# Shaping an antibody against an ArnR1-like winged helix protein

The target is an ArnR1-like winged helix-turn-helix domain-containing protein from unclassified Candidatus Bathyarchaeota: MIEEKDPINSAVLVSKRSRLEIYLDVLQAIANGTSKATRIMYSANLSWKPLKETLTFLTEKGLIEVKKSRKSKRYYITPKGLRVLEYFKKLQEKIFSSS

The starting antibody Fv, with heavy and light chains each numbered sequentially: VH: EVQLLESGPELVRLGASVKVSCKASGYTFTYSFMYWVKQSHGKSLEWIGYITAENDYASYNQKFKGKATLTVDKSSSTAFMHLNSLTSEDSAVYYCARIDPSSYYGEVKFYWGQGTSVTVSS VL: DIVMTQAAPSVPVTPGESVSISCRSSKSLLLFFDENDLYWFLQRPGQSPQLLIYRASNRASGVPDRFSGSGSGTAFTLRISKVEAEDVGVYYCMQSVDYPLTFGGGTKLDVK

Modelled complex:
Amino acid sequence: MIEEKDPINSAVLVSKRSRLEIYLDVLQAIANGTSKATRIMYSANLSWKPLKETLTFLTEKGLIEVKKSRKSKRYYITPKGLRVLEYFKKLQEKIFSSS
Amino acid sequence: EVQLLESGPELVRLGASVKVSCKASGYTFTYSFMYWVKQSHGKSLEWIGYITAENDYASYNQKFKGKATLTVDKSSSTAFMHLNSLTSEDSAVYYCARIDPSSYYGEVKFYWGQGTSVTVSS
Amino acid sequence: DIVMTQAAPSVPVTPGESVSISCRSSKSLLLFFDENDLYWFLQRPGQSPQLLIYRASNRASGVPDRFSGSGSGTAFTLRISKVEAEDVGVYYCMQSVDYPLTFGGGTKLDVK
Repeated sequence: MIEEKDPINSAVLVSKRSRLEIYLDVLQAIANGTSKATRIMYSANLSWKPLKETLTFLTEKGLIEVKKSRKSKRYYITPKGLRVLEYFKKLQEKIFSSS
Repeated sequence: EVQLLESGPELVRLGASVKVSCKASGYTFTYSFMYWVKQSHGKSLEWIGYITAENDYASYNQKFKGKATLTVDKSSSTAFMHLNSLTSEDSAVYYCARIDPSSYYGEVKFYWGQGTSVTVSS
Repeated sequence: DIVMTQAAPSVPVTPGESVSISCRSSKSLLLFFDENDLYWFLQRPGQSPQLLIYRASNRASGVPDRFSGSGSGTAFTLRISKVEAEDVGVYYCMQSVDYPLTFGGGTKLDVK
């Protein structure tokens, strides 16, 4: 396992984003079809600890689901989670509109 | 326009299986959830589960685990529900449905297939 | 599972009158931004369900102004003012807060 080969660099990137931005980046990665935690970590540019905290939070809020098998955990977007992404995208659109 | 077209009525025997199809048009089939709903005669609606076309992930109401299996065929934009080991309690109208969050300020659009009648006879 | 209860299985009404249909949930349906994830459907005889109200109080596109929804938390009401003959059918509430999604038992509107 080599995803923590550069943990300081990942931790610095995480500390520069707000908590909401991190949640949405992880949620978006899962919505795009990324289901394994190590792949989500890479896609969302996170170290392991903030990723685990985020996945726990998103699962508790029903925005993603965890499916366990003998070999792995996989994370999947729920309809509620996709709805949250749509709300955020609409908010960004309204904030950055020319009006 | 979004349209959901279900397969025709089925008369099937006790213990047999049936497969209901739901062909979708008028929207992007990927990144969407297809819901399946049961309505027994004279009774309310029961959610069976949903399936996502993106990764073939199906989530089920616990009541229907082992009874229903949801699949998709992306190439034909068709969702399927397979019901096994049919009993008289499986006689119902089965709907596919799609909830489409609007790109317009939180509006919800809800589309239903026309329903597939399944009658289980002895 | 969240239990959705519609206490009245049937309500008789005369065209032109107003009617209210009640729905209660076993758990609060209140979500982010003071939204209640409660939906109302009409199923006319021989037809698929049709969305009337989303998020407790918002009319779906094409739904006449005589339909309105209200309520919050665990208690919700669909009001139909000046009932018309085309309003006959069964009205269902549904919650989308937790899975499984659950529906009320339905309230049949008997237009006399």

Every structure and outcome here is a computed prediction, and none has been confirmed by experiment.

## The heavy-chain loops and CDR-L3

Q: Tighter or looser predicted binding after heavy Ser59Asn + Tyr105Trp? The positions lie in CDR-H2 and CDR-H3. What they touch is unknown, because the starting antibody cannot be placed reliably on the target.

A: Looser, by prediction, than the parent sequence, meaning the best design so far. Both side chains grow, but the mutant's position is also uncertain, so no contact explains the loss.

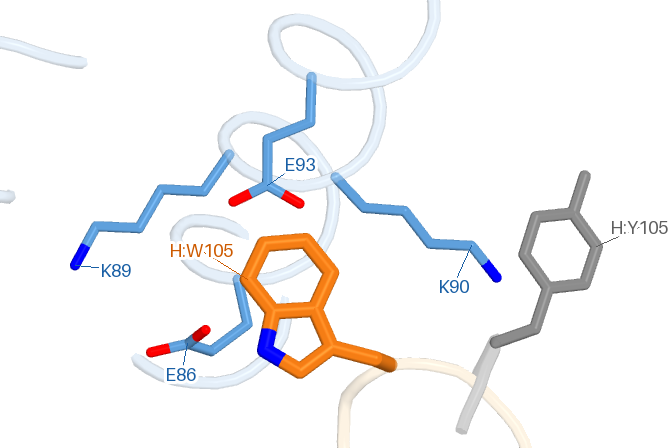
Heavy Tyr105Trp near target Glu86, Lys89, Lys90 and Glu93, with the parent laid onto the new pose, the old side chain gray, the new one orange and target residues blue. Throughout, dashed lines are the polar contacts of just the one model drawn; the text goes by what most predictions agree on, which may be fewer bonds.

Q: Does heavy Asn55Thr + Tyr105Asp make this a weaker binder in the prediction? These are again CDR-H2 and CDR-H3 residues with no known partners.

A: Yes, it is predicted to be weaker, and it is dropped. Trading an aromatic ring for a short acid may remove useful packing surface, but without a dependable pose that is a guess.

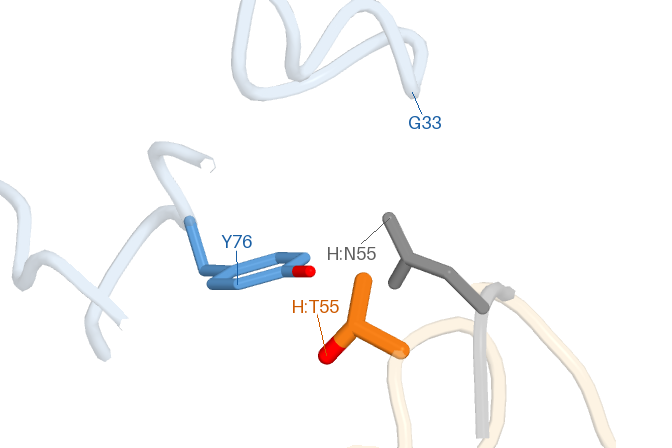
Heavy Asn55Thr with target Gly33 and Tyr76.

Q: Is heavy Tyr35Leu + light Tyr99Phe predicted to bind less or more avidly than the parent sequence? Neither tyrosine, in CDR-H1 and CDR-L3 respectively, has a contact that can be trusted.

A: Less avidly, as modelled. One substitution removes a ring and the other only a hydroxyl. The complex stays unresolved, and either could be responsible.

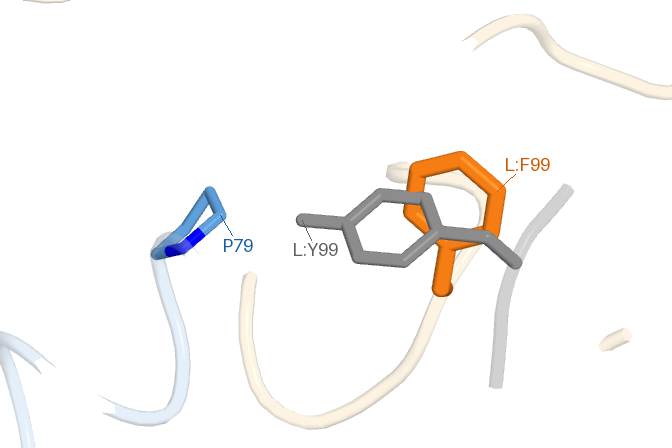
Light Tyr99Phe with target Pro79.

Q: Is modelled binding tighter or looser after heavy Tyr50Leu + Tyr104Phe, the same chemical swaps made in CDR-H2 and CDR-H3?

A: Predicted binding is looser. Both positions lose a hydroxyl that could form hydrogen bonds, though the placement is too uncertain to say whether that matters.

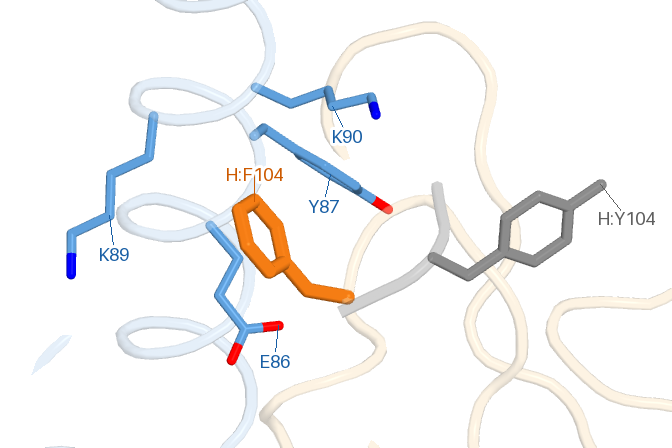
Heavy Tyr104Phe with target Glu86, Tyr87, Lys89 and Lys90, the parent overlaid on the new pose.

Q: Is the antibody expected to be a weaker binder with heavy Tyr57Arg, a lone substitution in CDR-H2?

A: Yes, weaker as computed. This position seems to prefer tyrosine's ring to a flexible, positively charged chain, although there is no reliable structure to show why.

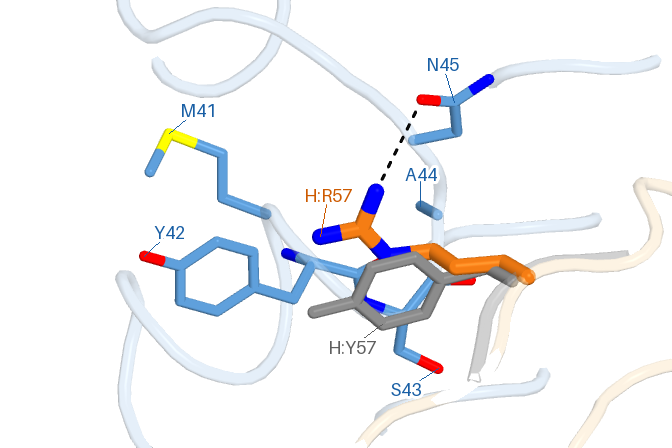
Heavy Tyr57Arg with target Met41 through Asn45, the parent overlaid on the new pose.

Q: Is heavy Tyr35Val + Tyr50Gln, which replaces rings in CDR-H1 and CDR-H2, expected to bind less or more avidly?

A: Less avidly, the prediction says, and still without a settled pose. Each mutant so far replaces a tyrosine, which suggests these residues are useful, but only heavy Tyr57 has been tested alone. The starting design remains the parent sequence.

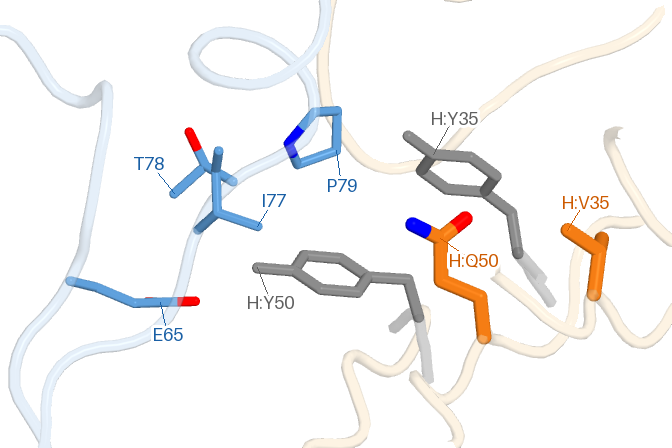
Heavy Tyr35Val + Tyr50Gln with target Glu65, Ile77, Thr78 and Pro79.

## The light-chain loops beside CDR-H3

Q: Tighter or looser computed binding after light Asp37Glu + Val97Leu? Each substitution adds a carbon, in CDR-L1 and CDR-L3 respectively, at a position with no established contact.

A: Far tighter, by prediction, and this mutant becomes the parent sequence. The antibody now has a credible position on the target. Light Glu37 lies against target Arg83, on a helix, and forms a salt bridge with it, while light Leu97 grazes target Lys80.

Glutamate has the same charge as aspartate but a longer reach, which plausibly brings it within range of the arginine. The substitutions arrive together, however, so leucine may share the credit.

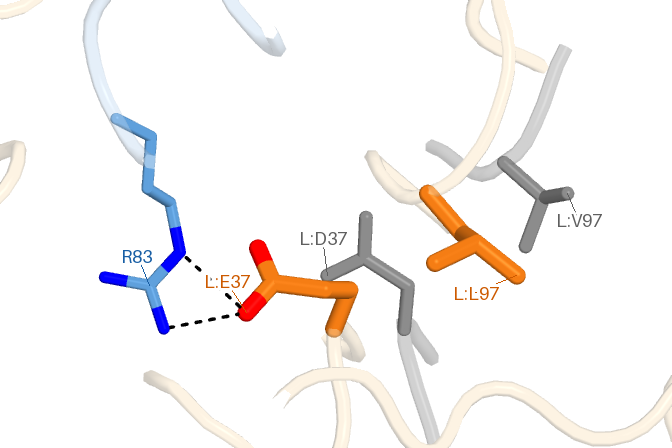
Light Asp37Glu + Val97Leu with target Arg83.

Q: Does heavy Pro101Phe weaken predicted binding? This CDR-H3 proline has no consistent contact with the target.

A: Yes, modelled binding is weaker, so proline stays. Heavy Phe101 presses against target Arg83 and heavy Tyr57 gains packing against target Glu65, but light Arg55 loses its packing against Arg83. The ring may disturb the arrangement around that arginine, or the loop may need proline's stiffness. Added contacts do not guarantee a better interface.

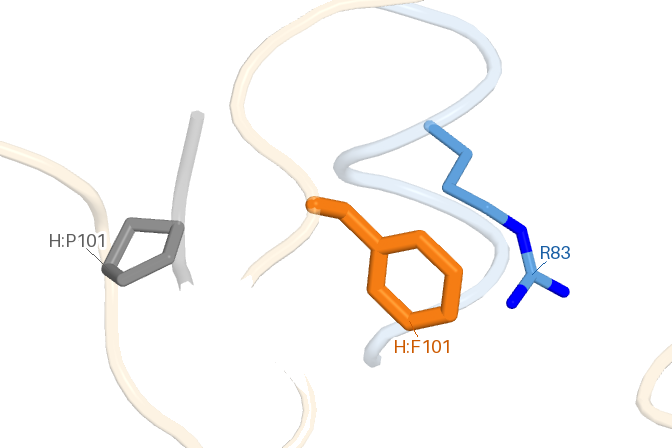
Heavy Pro101Phe with target Arg83, the parent overlaid on the new pose.

Q: Is light Phe33Pro predicted to bind less or more avidly than the parent sequence? The phenylalanine sits in CDR-L1 and has no lasting hold on the target.

A: More avidly, as computed, and the substitution is carried forward. Light Pro33 only brushes target Tyr87, which hardly explains the gain. Proline restricts the backbone, so it may hold the loop in a shape that suits neighbours such as light Phe32 and Glu37.

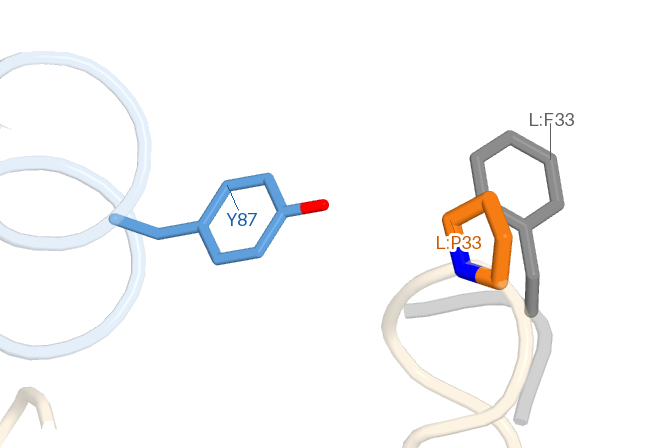
Light Phe33Pro with target Tyr87.

## The middle of CDR-H3

Q: Tighter or looser modelled binding after heavy Ser103Leu + Tyr104Asp? The serine has no regular partner on the target. The tyrosine rests against target Leu82, Arg83 and Glu86 and makes a backbone hydrogen bond with Arg83.

A: Far looser, in the prediction, and the pair is discarded. Heavy Leu103 finds no stable contact. Heavy Asp104 keeps only the contact with target Glu86, putting negative charges side by side. Lost aromatic packing, a lost hydrogen bond and charge repulsion are likely causes, though this mutant does not isolate them.

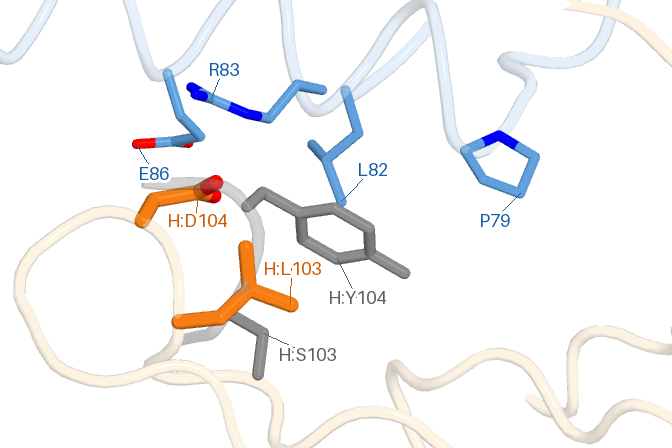
Heavy Ser103Leu + Tyr104Asp with target Pro79, Leu82, Arg83 and Glu86.

Q: Is heavy Ser103Leu + Gly106Ser predicted to be a weaker binder? Neither original residue touches the target consistently.

A: Yes, it is expected to be weaker, and the parent sequence stands. Heavy Leu103 just reaches target Lys90, and heavy Ser106 engages nothing steadily. These contacts do not account for the loss, which might come from a change in loop shape.

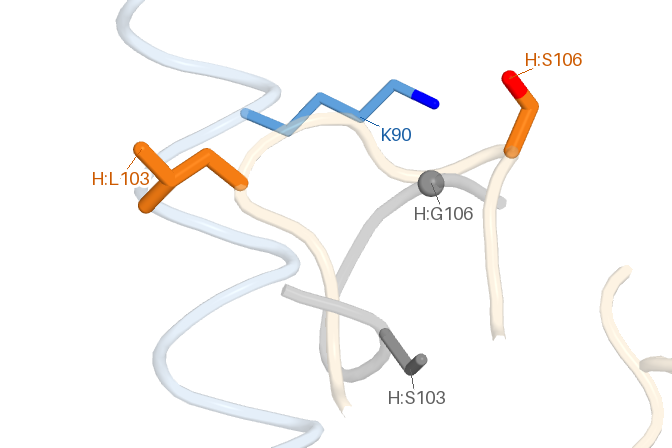
Heavy Ser103Leu + Gly106Ser with target Lys90, the parent overlaid on the new pose.

## Across the heavy and light loops

Q: Is heavy Thr30Lys + light Tyr99Lys expected to bind less or more avidly? Heavy Thr30, in CDR-H1, has no persistent contact, while light Tyr99, in CDR-L3, leans on target Pro79.

A: More avidly, by prediction, and both lysines join the parent sequence. Light Lys99 trades the packing against target Pro79 for a salt bridge with target Glu65, on a strand. A long, positive side chain suits that acid, making the bridge the likelier source of the gain. Heavy Lys30 has no stable partner, but an indirect contribution cannot be excluded.

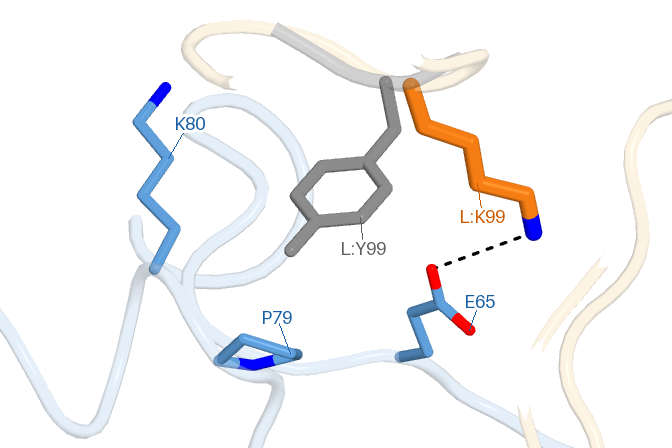
Light Tyr99Lys with target Glu65, Pro79 and Lys80.

Q: Tighter or looser computed binding after heavy Ser103Leu alone? This CDR-H3 serine still makes no regular contact.

A: Neither, really. Predicted binding is about the same, and serine is kept. Leucine does not engage the target either. That points to heavy Tyr104Asp as the main cause of the earlier large loss, with the caveat that the parent sequence has since changed.

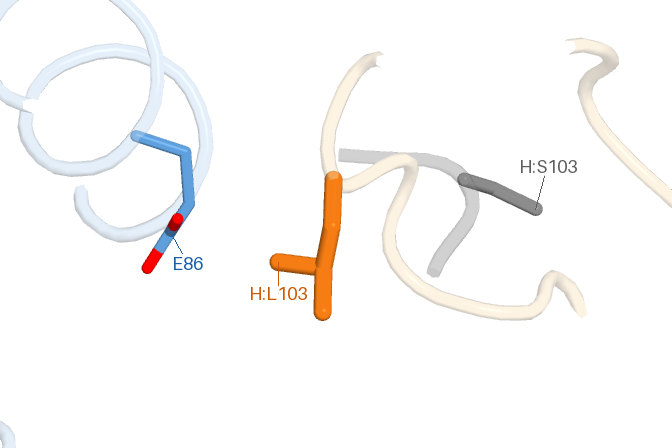
Heavy Ser103Leu with target Glu86, the parent overlaid on the new pose.

Q: Is heavy Gly106Ser alone expected to make a weaker binder? The glycine, also in CDR-H3, has no firm contact with the target.

A: Not weaker, just about equivalent as modelled, so glycine stays. Heavy Ser106 finds no partner, although heavy Tyr104 picks up packing against target Tyr87. Heavy Ser103Leu and Gly106Ser are thus tolerated separately. Their earlier joint loss may reflect either the combination or the older parent sequence.

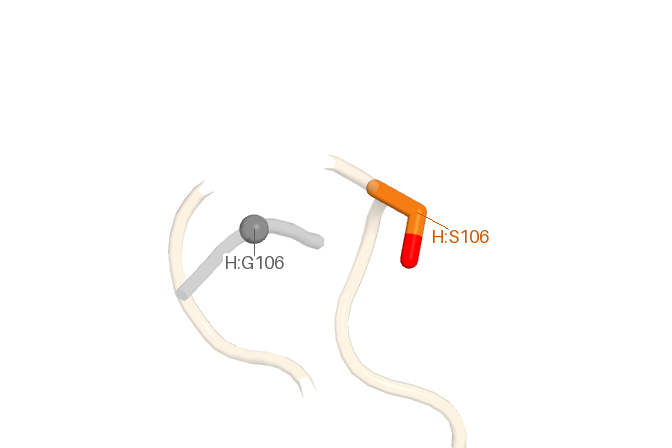
Heavy Gly106Ser, with no target residue near enough to draw.

Q: Is heavy Ser59Ala + light Phe32Gly predicted to bind less or more avidly? Heavy Ser59, in CDR-H2, hydrogen-bonds to target Glu65. Light Phe32, in CDR-L1, lies across target Arg83, Val84 and Tyr87.

A: Far less avidly, as computed, and neither substitution is kept. Heavy Ala59 lacks the hydroxyl for the hydrogen bond and only skims target Glu65. Light Gly32 retains a faint touch on target Tyr87, and new packing of light Leu31 against target Val84 does not rescue the mutant. Uncovering the helix and losing the hydrogen bond could both be costly, and their shares cannot be separated.

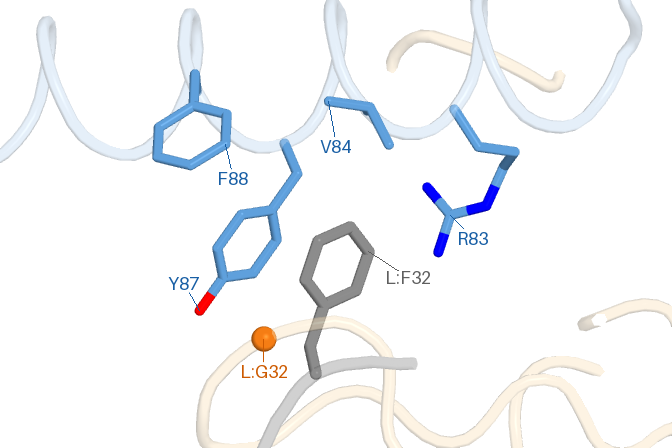
Light Phe32Gly with target Arg83, Val84, Tyr87 and Phe88.

## The whole interface

The best design carries heavy Thr30Lys and light Phe33Pro + Asp37Glu + Val97Leu + Tyr99Lys. It is predicted to bind far better than the start, with moderate confidence in the modelled interface.

Its sequence: VH: EVQLLESGPELVRLGASVKVSCKASGYTFKYSFMYWVKQSHGKSLEWIGYITAENDYASYNQKFKGKATLTVDKSSSTAFMHLNSLTSEDSAVYYCARIDPSSYYGEVKFYWGQGTSVTVSS VL: DIVMTQAAPSVPVTPGESVSISCRSSKSLLLFPDENELYWFLQRPGQSPQLLIYRASNRASGVPDRFSGSGSGTAFTLRISKVEAEDVGVYYCMQSLDKPLTFGGGTKLDVK

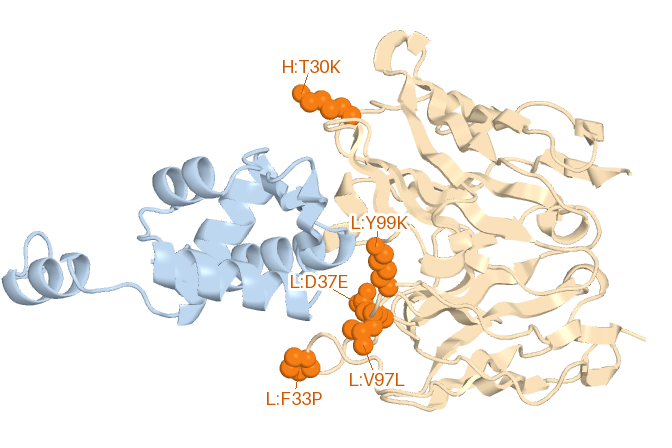
The final complex, with the target pale blue, the antibody pale orange and side chains that differ from the start as orange spheres.

The predictions favor a binder that matches this target's charges. Target Arg83 takes acidic partners, light Glu35 and Glu37. Target Lys80 forms a salt bridge with light Asp98 and a backbone hydrogen bond with light Leu97. Target Glu65 takes a positive partner, light Lys99, and hydrogen bonds from heavy Tyr57 and Ser59.

Around those charges, they favor aromatic side chains. Light Phe32 covers target Arg83, Val84 and Tyr87, while heavy Tyr104 covers target Pro79, Leu82, Arg83 and Glu86. Heavy Phe33 and Tyr50 meet target Pro79, heavy Tyr105 lies against target Glu86 and Lys90, and heavy Tyr57 rests on the strands at target Lys67 and Tyr76. Proline is preferred to phenylalanine at light position 33 and heavy position 101, perhaps for loop shape.

The predictions argue against stripping away those contact rings, placing an acid beside target Glu86 or adding a bulky ring at heavy position 101. Much of this evidence comes from paired substitutions, so the overall pattern is better supported than the value of any single contact.